Substitutions in a minibinder against a TonB C-terminal domain-containing protein

The starting design was a 92-residue minibinder directed at a TonB C-terminal domain-containing protein from an Acidobacteriota bacterium. All structures and binding outcomes here were computed, and none was measured experimentally.

Target sequence: MSNKCAAWVGVTMIAVGLLANTPSEARAKRPRVNCREEIWPKDPKIHELVREDMRDGKPRSGLKPPAKTTHVLPEYPKEAVKQGLVGRLVVMGRIDSRTGQPTDLTVDGGPEMLAAAALKAARKWRYRPLEIDGVKYDLELHAEITFTLE

Starting binder sequence: SRSERFINFTVRIIREVLRRTAGRRNVEEELRQEIIRQFRREGLEARVRIRRFRVDDPDELHLMLFVEVFENGRLVFVGPFFVRNQLPPRRQ

In silico complex, binder last:
């Protein structure tokens, strides 16, 4: 009896133990999504306008900052939760000054399932563009999206 | 371009600080100091001014950063950056 399953049980328990030691985020099973954005004008003329107005250290009074007017947080895919998939990824694109819509969207990083969820949400975002003295400017967008299980 | 490199560098710093300070509502000084420190390590002087915008959504932080970068006393980059940081929703 001592020559039997102790080694096999030990190997099984080790393998099960390794599976039980998956990242602690998976233990929580509480899906969370966070979004952080950085937006800036691409047109070099706007940088020169800001530089000129800021020569004396005072911001332009006619500058109206961009604002997000419609936000949709990415949905954490159920299969990703089941698999314990987490990740940090960056959605990149351009905000069209005429429509306020993000265009040319791409994603860097993260599992494909999470990237797809991020893009699906990002296509629904809407913005009021940067405006300076009545002129509206296209913007570059980076949206860092973090999918965690807690 | 050099301006594009300054932009990418600054955006990376902003992202790192906001990640490190997750959930805090008063991060302006940390943003300013880290941008200044990181540019100084590259032999450049950065001056940073930050303006917070009031928004109705209590779960959002909206900042405008005015970053000026000097090389040997000469202004070589100015860029506004608009930052939106979505905080976790509060339970009502």
């Amino acid at each position: 009896m001592s020559n039997k399953c102790a080694a096999w049980v030990g190997v099984t328990m080790i393998a099960v133990g390794l599976l039980a030691n998956t990242p602690s985020e998976a233990r929580a099973k509480r899906p969370r999504v966070n979004c952080r954005e950085e937006i800036w004008p691409k047109d070099p003329k706007i940088h020169e306008l800001v530089r000129e107005d800021m020569r004396d250290g005072k911001p332009r009074s006619g500058l109206k900052p961009p604002a997000k007017t419609t936000h949709v947080l990415p949905e954490y895919p159920k299969e990703a939760v089941k698999q314990g998939l987490v990740g940090r990824l960056v959605v990149m694109g351009r905000i069209d000054s005429r429509t306020g819509q993000p265009t040319d969207l791409t994603v860097d990083g993260g599992p494909e399932m999470l990237a797809a969820a991020a893009l699906k949400a990002a296509r629904k975002w809407r913005y009021r563009p940067l405006e300076i003295d009545g002129v509206k400017y296209d913007l570059e967008l980076h949206a860092e999206i973090t999918f965690t299980l807690e | 371009s050099r301006s594009e490199r300054f932009i990418n560098f600054t955006v990376r710093i902003i992202r790192e600080v906001l990640r490190r300070t997750a959930g805090r509502r008063n991060v302006e000084e940390e943003l300013r100091q880290e941008i200044i420190r990181q540019f100084r390590r590259e032999g450049l002087e950065a001056r940073v001014r930050i303006r917070r915008f009031r928004v109705d959504d209590p779960d959002e932080l909206h900042l405008m950063l005015f970053v000026e970068v000097f090389e040997n006393g000469r202004l070589v980059f100015v860029g506004p950056f608009f930052v939106r940081n979505q905080l976790p929703p509060r339970r009502q």

The binder sat against the target with its first helix and three strands. On the helix, Ile7 and Val11 rested on target Trp40, while Arg15 and Arg19 formed salt bridges within the target's Glu38 and Glu144 patch. The third strand paired with a target strand through backbone hydrogen bonds, including those from binder Phe82 to target Ile39 and binder Arg84 to target Glu37. Binder Arg49 and Phe66 lay against a target helix around Met54.

Below, substituted residues always belong to the binder and their contact partners to the target. Each trial was built on and compared with the current lead, initially the starting design.

Trial 1. Val11 was changed to Ile and Leu75 to Glu. Val11 had packed on target Glu38 and Trp40, and Leu75 had only grazed target Arg51. Should the binder carry both, its affinity was predicted to rise, and this became the current lead. Ile11 kept the old contacts and reached His142, while Glu75 and binder Glu68 formed salt bridges with target Arg51. Fuller packing and charge pairing may both have contributed, but their effects were not separated.

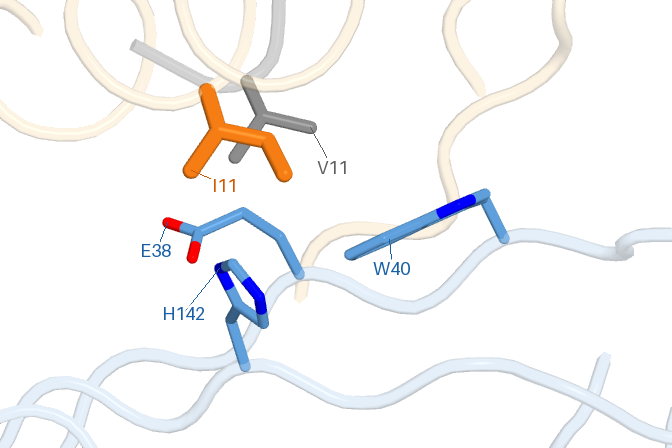
Val11 to Ile beside target Glu38, Trp40 and His142, with the old side chain gray, the new one orange and target residues blue. Dashes in these pictures mark polar contacts in a single prediction; a bond that most other predictions lack is treated as absent in the text.

Trial 2. Binder Arg51, which formed a salt bridge with target Asp53 and packed on Met54 and Pro59, was changed to Met. Given this substitution, the model expected diminished binding, so the lead stood. Of those partners, Met51 retained only Pro59. Methionine is long and flexible but uncharged, and losing the salt bridge was a likely cost.

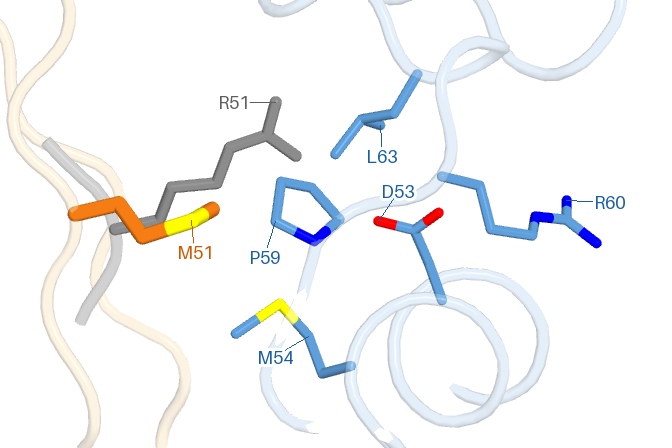
Arg51 to Met near target Asp53, Met54 and Pro59.

Trial 3. Arg19 was changed to Lys. It had paired with target Glu144 while lying against the similarly charged Arg88. For this binder, the substitution was predicted to be roughly binding-neutral and was not kept. Lys19 preserved the salt bridge and stayed near Arg88, although the pose shifted, moving binder Ile7 and Ile11 off Trp40 and toward Pro41. Either positive side chain seemed able to serve Glu144.

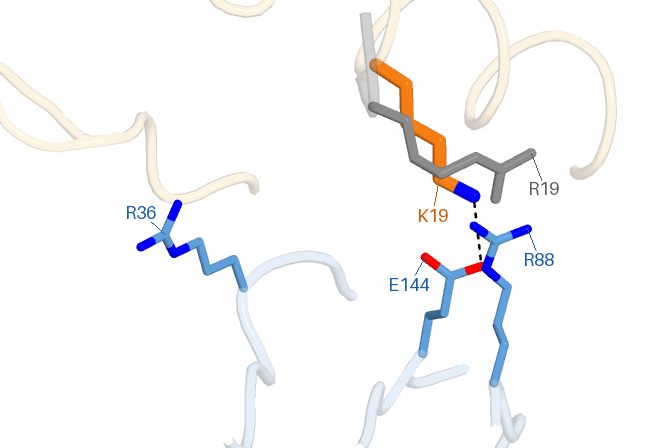
Arg19 to Lys near target Arg36, Arg88 and Glu144.

Trial 4. Ile11, which packed on target Glu38, Trp40 and His142, was changed to Tyr. With this substitution, predicted affinity fell sharply, and the lead was retained. Tyr11 still touched Glu38 and Trp40 and donated or accepted a hydrogen bond at the Ile39 backbone, but it left His142, and binder Arg15 came off Val90. The ring was probably too bulky for a site that accommodated valine and isoleucine.

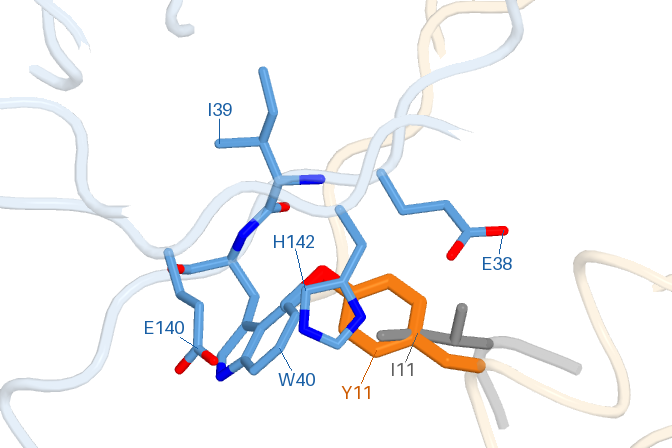
Ile11 to Tyr among target Glu38, Ile39, Trp40 and His142.

Trial 5. Ile14 was changed to Tyr and Pro80 to Met. In the lead, Ile14 had just brushed target Glu38, and Pro80 had packed on Pro41 and Val50. Given the pair, the model expected weaker binding, and both were dropped. Tyr14 settled against Glu38, but Met80 lost Pro41, and binder Arg51 lost its salt bridge to Asp53. Removing the compact proline may have loosened the fit, though the tyrosine could also have been responsible.

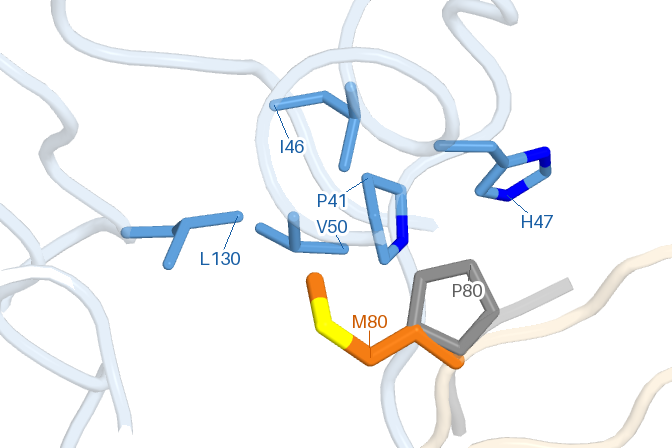
Pro80 to Met near target Pro41, Ile46 and Val50.

Trial 6. Gly79, in marginal contact with target His47, was changed to Asn. For this binder, the substitution was predicted to help binding, and it joined the current lead. Asn79 hydrogen-bonded to His47 and the backbone of Pro41. Neighboring Pro80 gained contact with target Ile46, although Ile11 lost His142. The amide probably supplied polar links that glycine, lacking a side chain, could not.

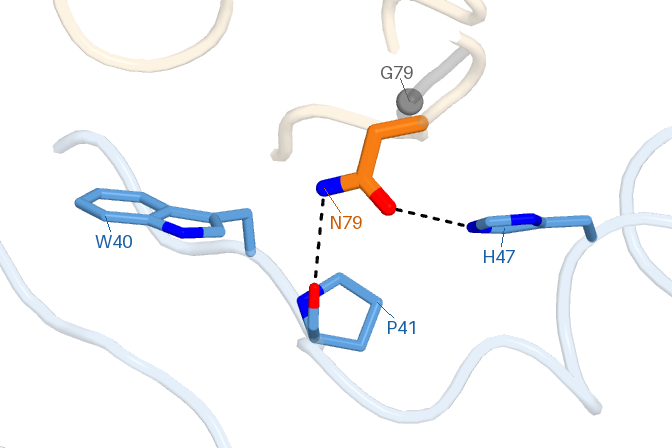
Gly79 to Asn beside target Trp40, Pro41 and His47.

Trial 7. Asn8, which scarcely reached target His142, was changed to Arg. With this substitution, predicted affinity held about steady, and the lead stayed. Arg8 found no stable partner, although binder Glu4 gained a salt bridge to target Lys42. Position 8 appeared peripheral to the interface.

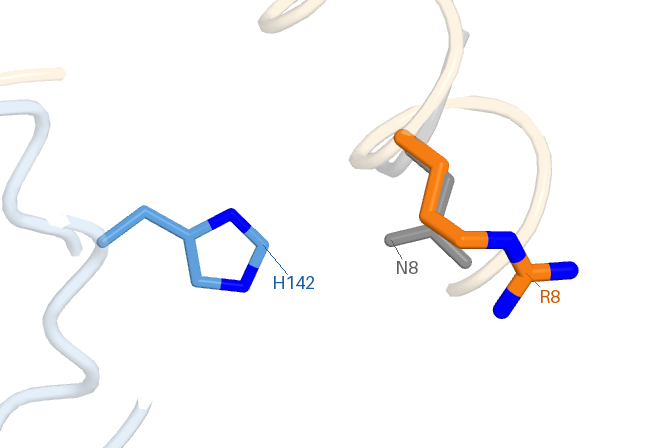
Asn8 to Arg near target His142.

Trial 8. Arg49 was changed to Ser and Phe66 to Leu. Arg49 had packed on target Met54 and hydrogen-bonded to its backbone, while Phe66 had covered target Val50, Arg51 and Met54. Given both, the model expected essentially unaltered binding, and neither was adopted. Ser49 hardly reached Met54, and Leu66 kept only target Arg51. New contacts from binder Glu68 to Arg55 and binder Met64 to Leu63 may have offset those losses.

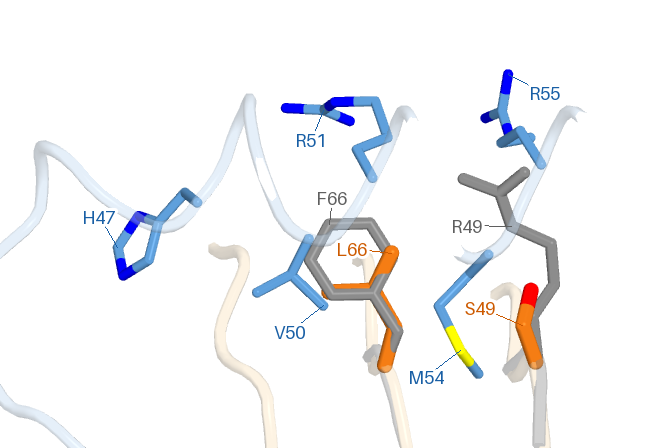
Phe66 to Leu and Arg49 to Ser near target Val50, Arg51, Met54 and Arg55.

Trial 9. Binder Arg51, the partner of target Asp53, Met54 and Pro59, was changed to Val. For this binder, the substitution was predicted to hinder binding and was set aside. Val51 still packed on Met54 and Pro59, so the salt bridge was the only contact lost. Together with the methionine result, this suggested that the positive charge mattered beyond the packing.

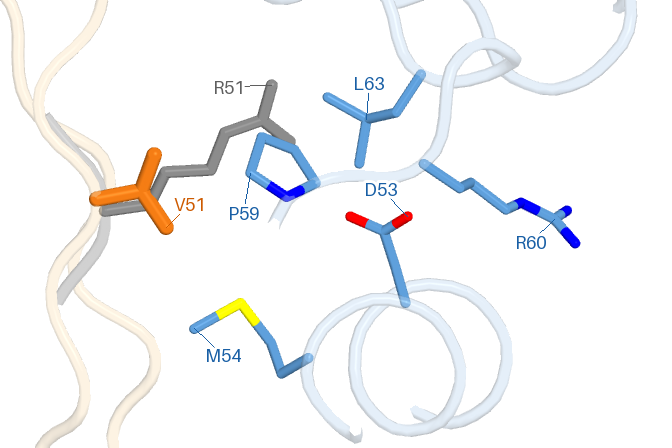
Arg51 to Val near target Asp53, Met54 and Pro59.

Trial 10. Arg49, which held target Met54 through packing and a backbone hydrogen bond, was changed to Ser alone. With this substitution, affinity was predicted to stay about level, leaving the lead unchanged. Ser49 again made little contact, and binder His62 came away from target Pro65 and Pro66. The arginine's contacts thus seemed dispensable, perhaps because hydrogen bonds at an exposed surface compete with water.

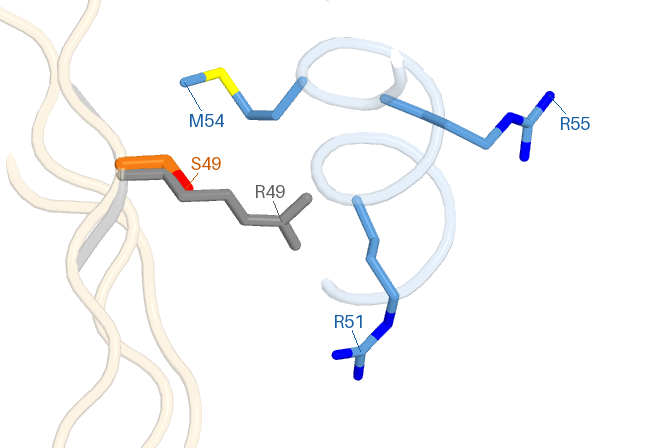
Arg49 to Ser near target Arg51, Met54 and Arg55.

Trial 11. Asn8 was changed to Arg and Phe66 to Leu. The former had grazed target His142, and the latter had packed on target Val50, Arg51 and Met54. Given this combination, the model expected diminished binding, and it was discarded. Arg8 had no steady partner, Leu66 lost Val50, and binder Arg51 came off Met54. Thinner packing on the target helix was a plausible cause. However, Arg8 alone and Leu66 with Ser49 had both been tolerated, so the contacts did not fully explain the result.

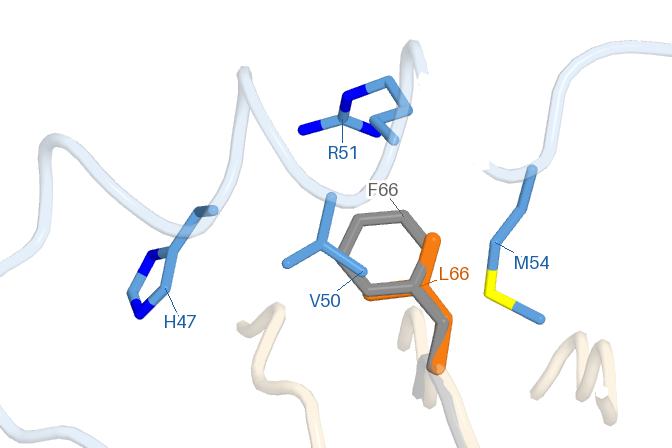
Phe66 to Leu near target Val50, Arg51 and Met54.

Trial 12. Pro80, nestled against target Pro41, Ile46 and Val50, was changed to Trp. For this binder, the substitution was predicted to hinder binding, so the proline stayed. Trp80 reached Leu63 and Leu130 but gave up Ile46. Binder His62 lost Pro65 and Pro66, and binder Met64 lost Val50. The large ring probably displaced neighboring packing, consistent with a preference for a compact residue here.

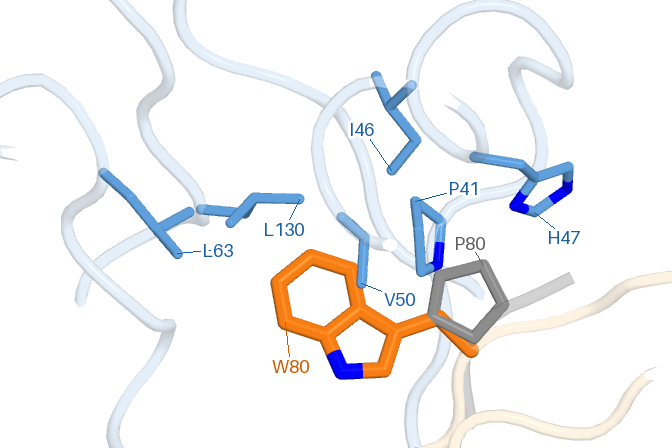
Pro80 to Trp among target Pro41, Ile46, Val50, Leu63 and Leu130.

Trial 13. Asn79, hydrogen-bonded to target His47 and the Pro41 backbone, was changed to Asp. With this substitution, predicted affinity fell, and the asparagine was kept. Asp79 made neither bond and only skimmed Trp40, Pro41 and His47. Aspartate has a similar shape but cannot donate a side-chain hydrogen bond to a backbone carbonyl. As with glycine, the missing donor likely mattered, and a partly buried charge may have added to the cost.

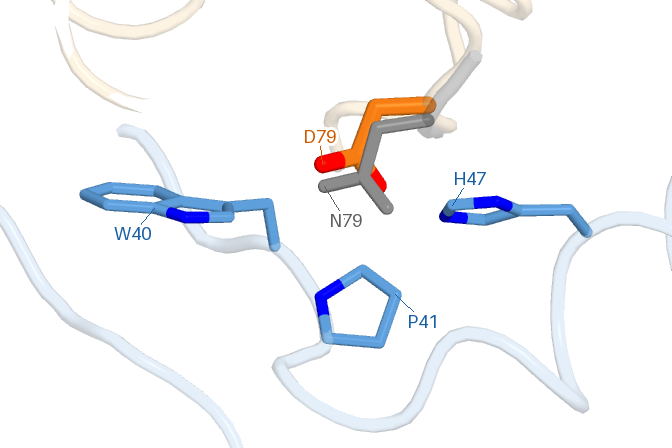
Asn79 to Asp beside target Trp40, Pro41 and His47.

Trial 14. Ser3, which had no stable target contact, was changed to Asn. Given this substitution, the model expected much the same binding, and it was not carried forward. Asn3 also stayed clear of the target, which probably explained the indifference.

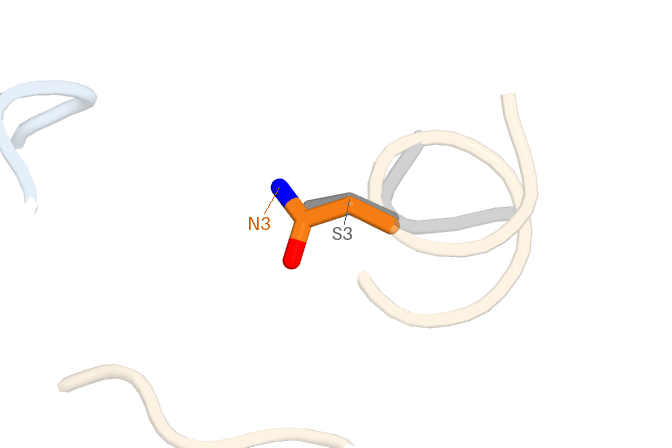
Ser3 to Asn, with no target residue close enough to draw.

Trial 15. Binder Arg51 was changed to Pro and Glu68 to Arg. The first had paired with target Asp53 and packed on Met54 and Pro59, while the second had paired with target Arg51. For this binder, the combination was predicted to hinder binding severely and was rejected. No reliable pose emerged, so new contacts could not be assigned. Proline could have disrupted the strand while removing a salt bridge, and Arg68 could have been repelled by target Arg51, but neither was tested alone.

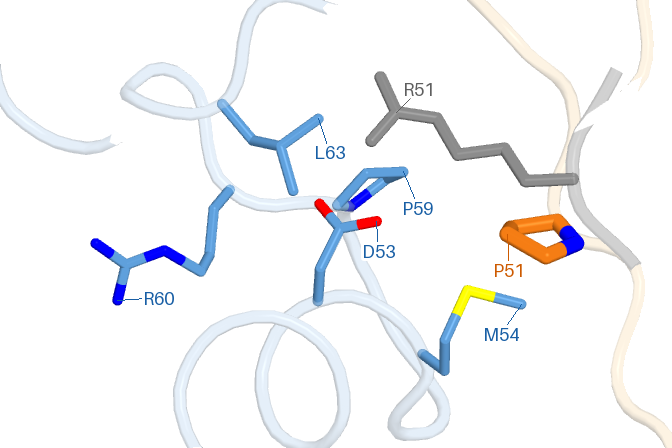
Arg51 to Pro, laid onto the earlier design's pose, near target Asp53, Met54 and Pro59.

Trial 16. Asp59, a loop residue without a steady target partner, was changed to Asn. With this substitution, affinity was predicted to remain about the same, and the lead stood. Asn59 likewise made no lasting contact, so this charge seemed unimportant to the interface.

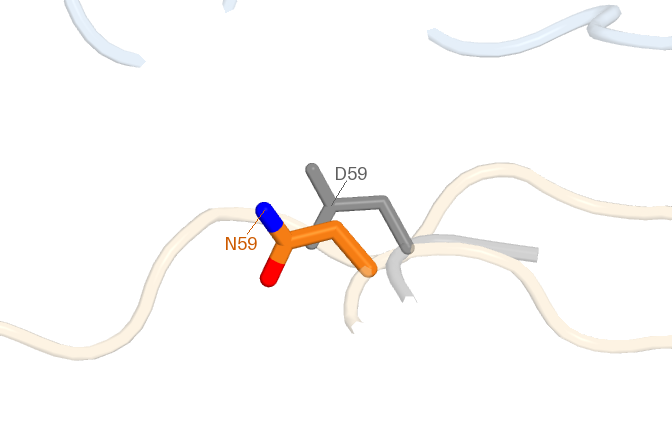
Asp59 to Asn, with no target residue close enough to draw.

The best design overall was the lead from trial 6, carrying Val11 to Ile, Leu75 to Glu and Gly79 to Asn. Its predicted binding was far better than that of the starting design, and its interface was modelled with confidence.

Final binder sequence: SRSERFINFTIRIIREVLRRTAGRRNVEEELRQEIIRQFRREGLEARVRIRRFRVDDPDELHLMLFVEVFENGREVFVNPFFVRNQLPPRRQ

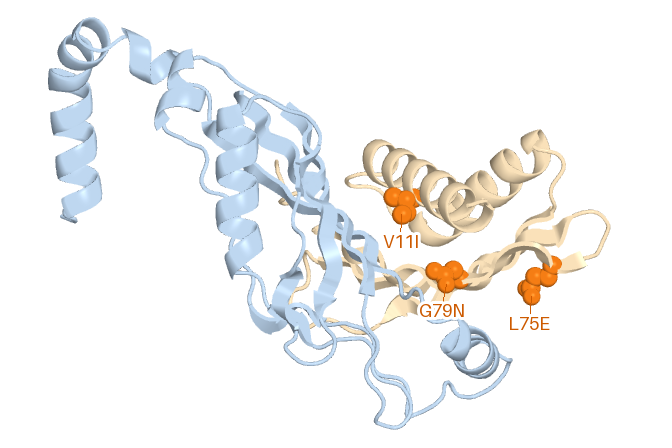
The whole final complex, with the target pale blue, the binder pale orange and side chains that differ from the start as orange spheres.

The predictions favored a modest aliphatic side chain at binder position 11 against target Glu38 and Trp40, a neutral amide at 79 for His47 and the Pro41 backbone, and compact proline at 80 against Pro41, Ile46 and Val50. They also favored arginine at binder position 51 facing target Asp53. Either arginine or lysine served at 19 opposite Glu144. The best design met target Arg51 with glutamates at 68 and 75 and covered Val50 and Met54 with Phe66, although these residues were never varied alone.

Binder Arg15 against target Glu38, and the backbone pairing of Phe82 and Arg84 with target Ile39 and Glu37, also carried the modelled interface but were not substituted. Binder positions 3, 8, 49 and 59 tolerated the single changes tried. The predictions argued against bulky aromatic rings at 11 or 80, aspartate at 79, uncharged residues at 51, and especially proline at 51 combined with arginine at 68.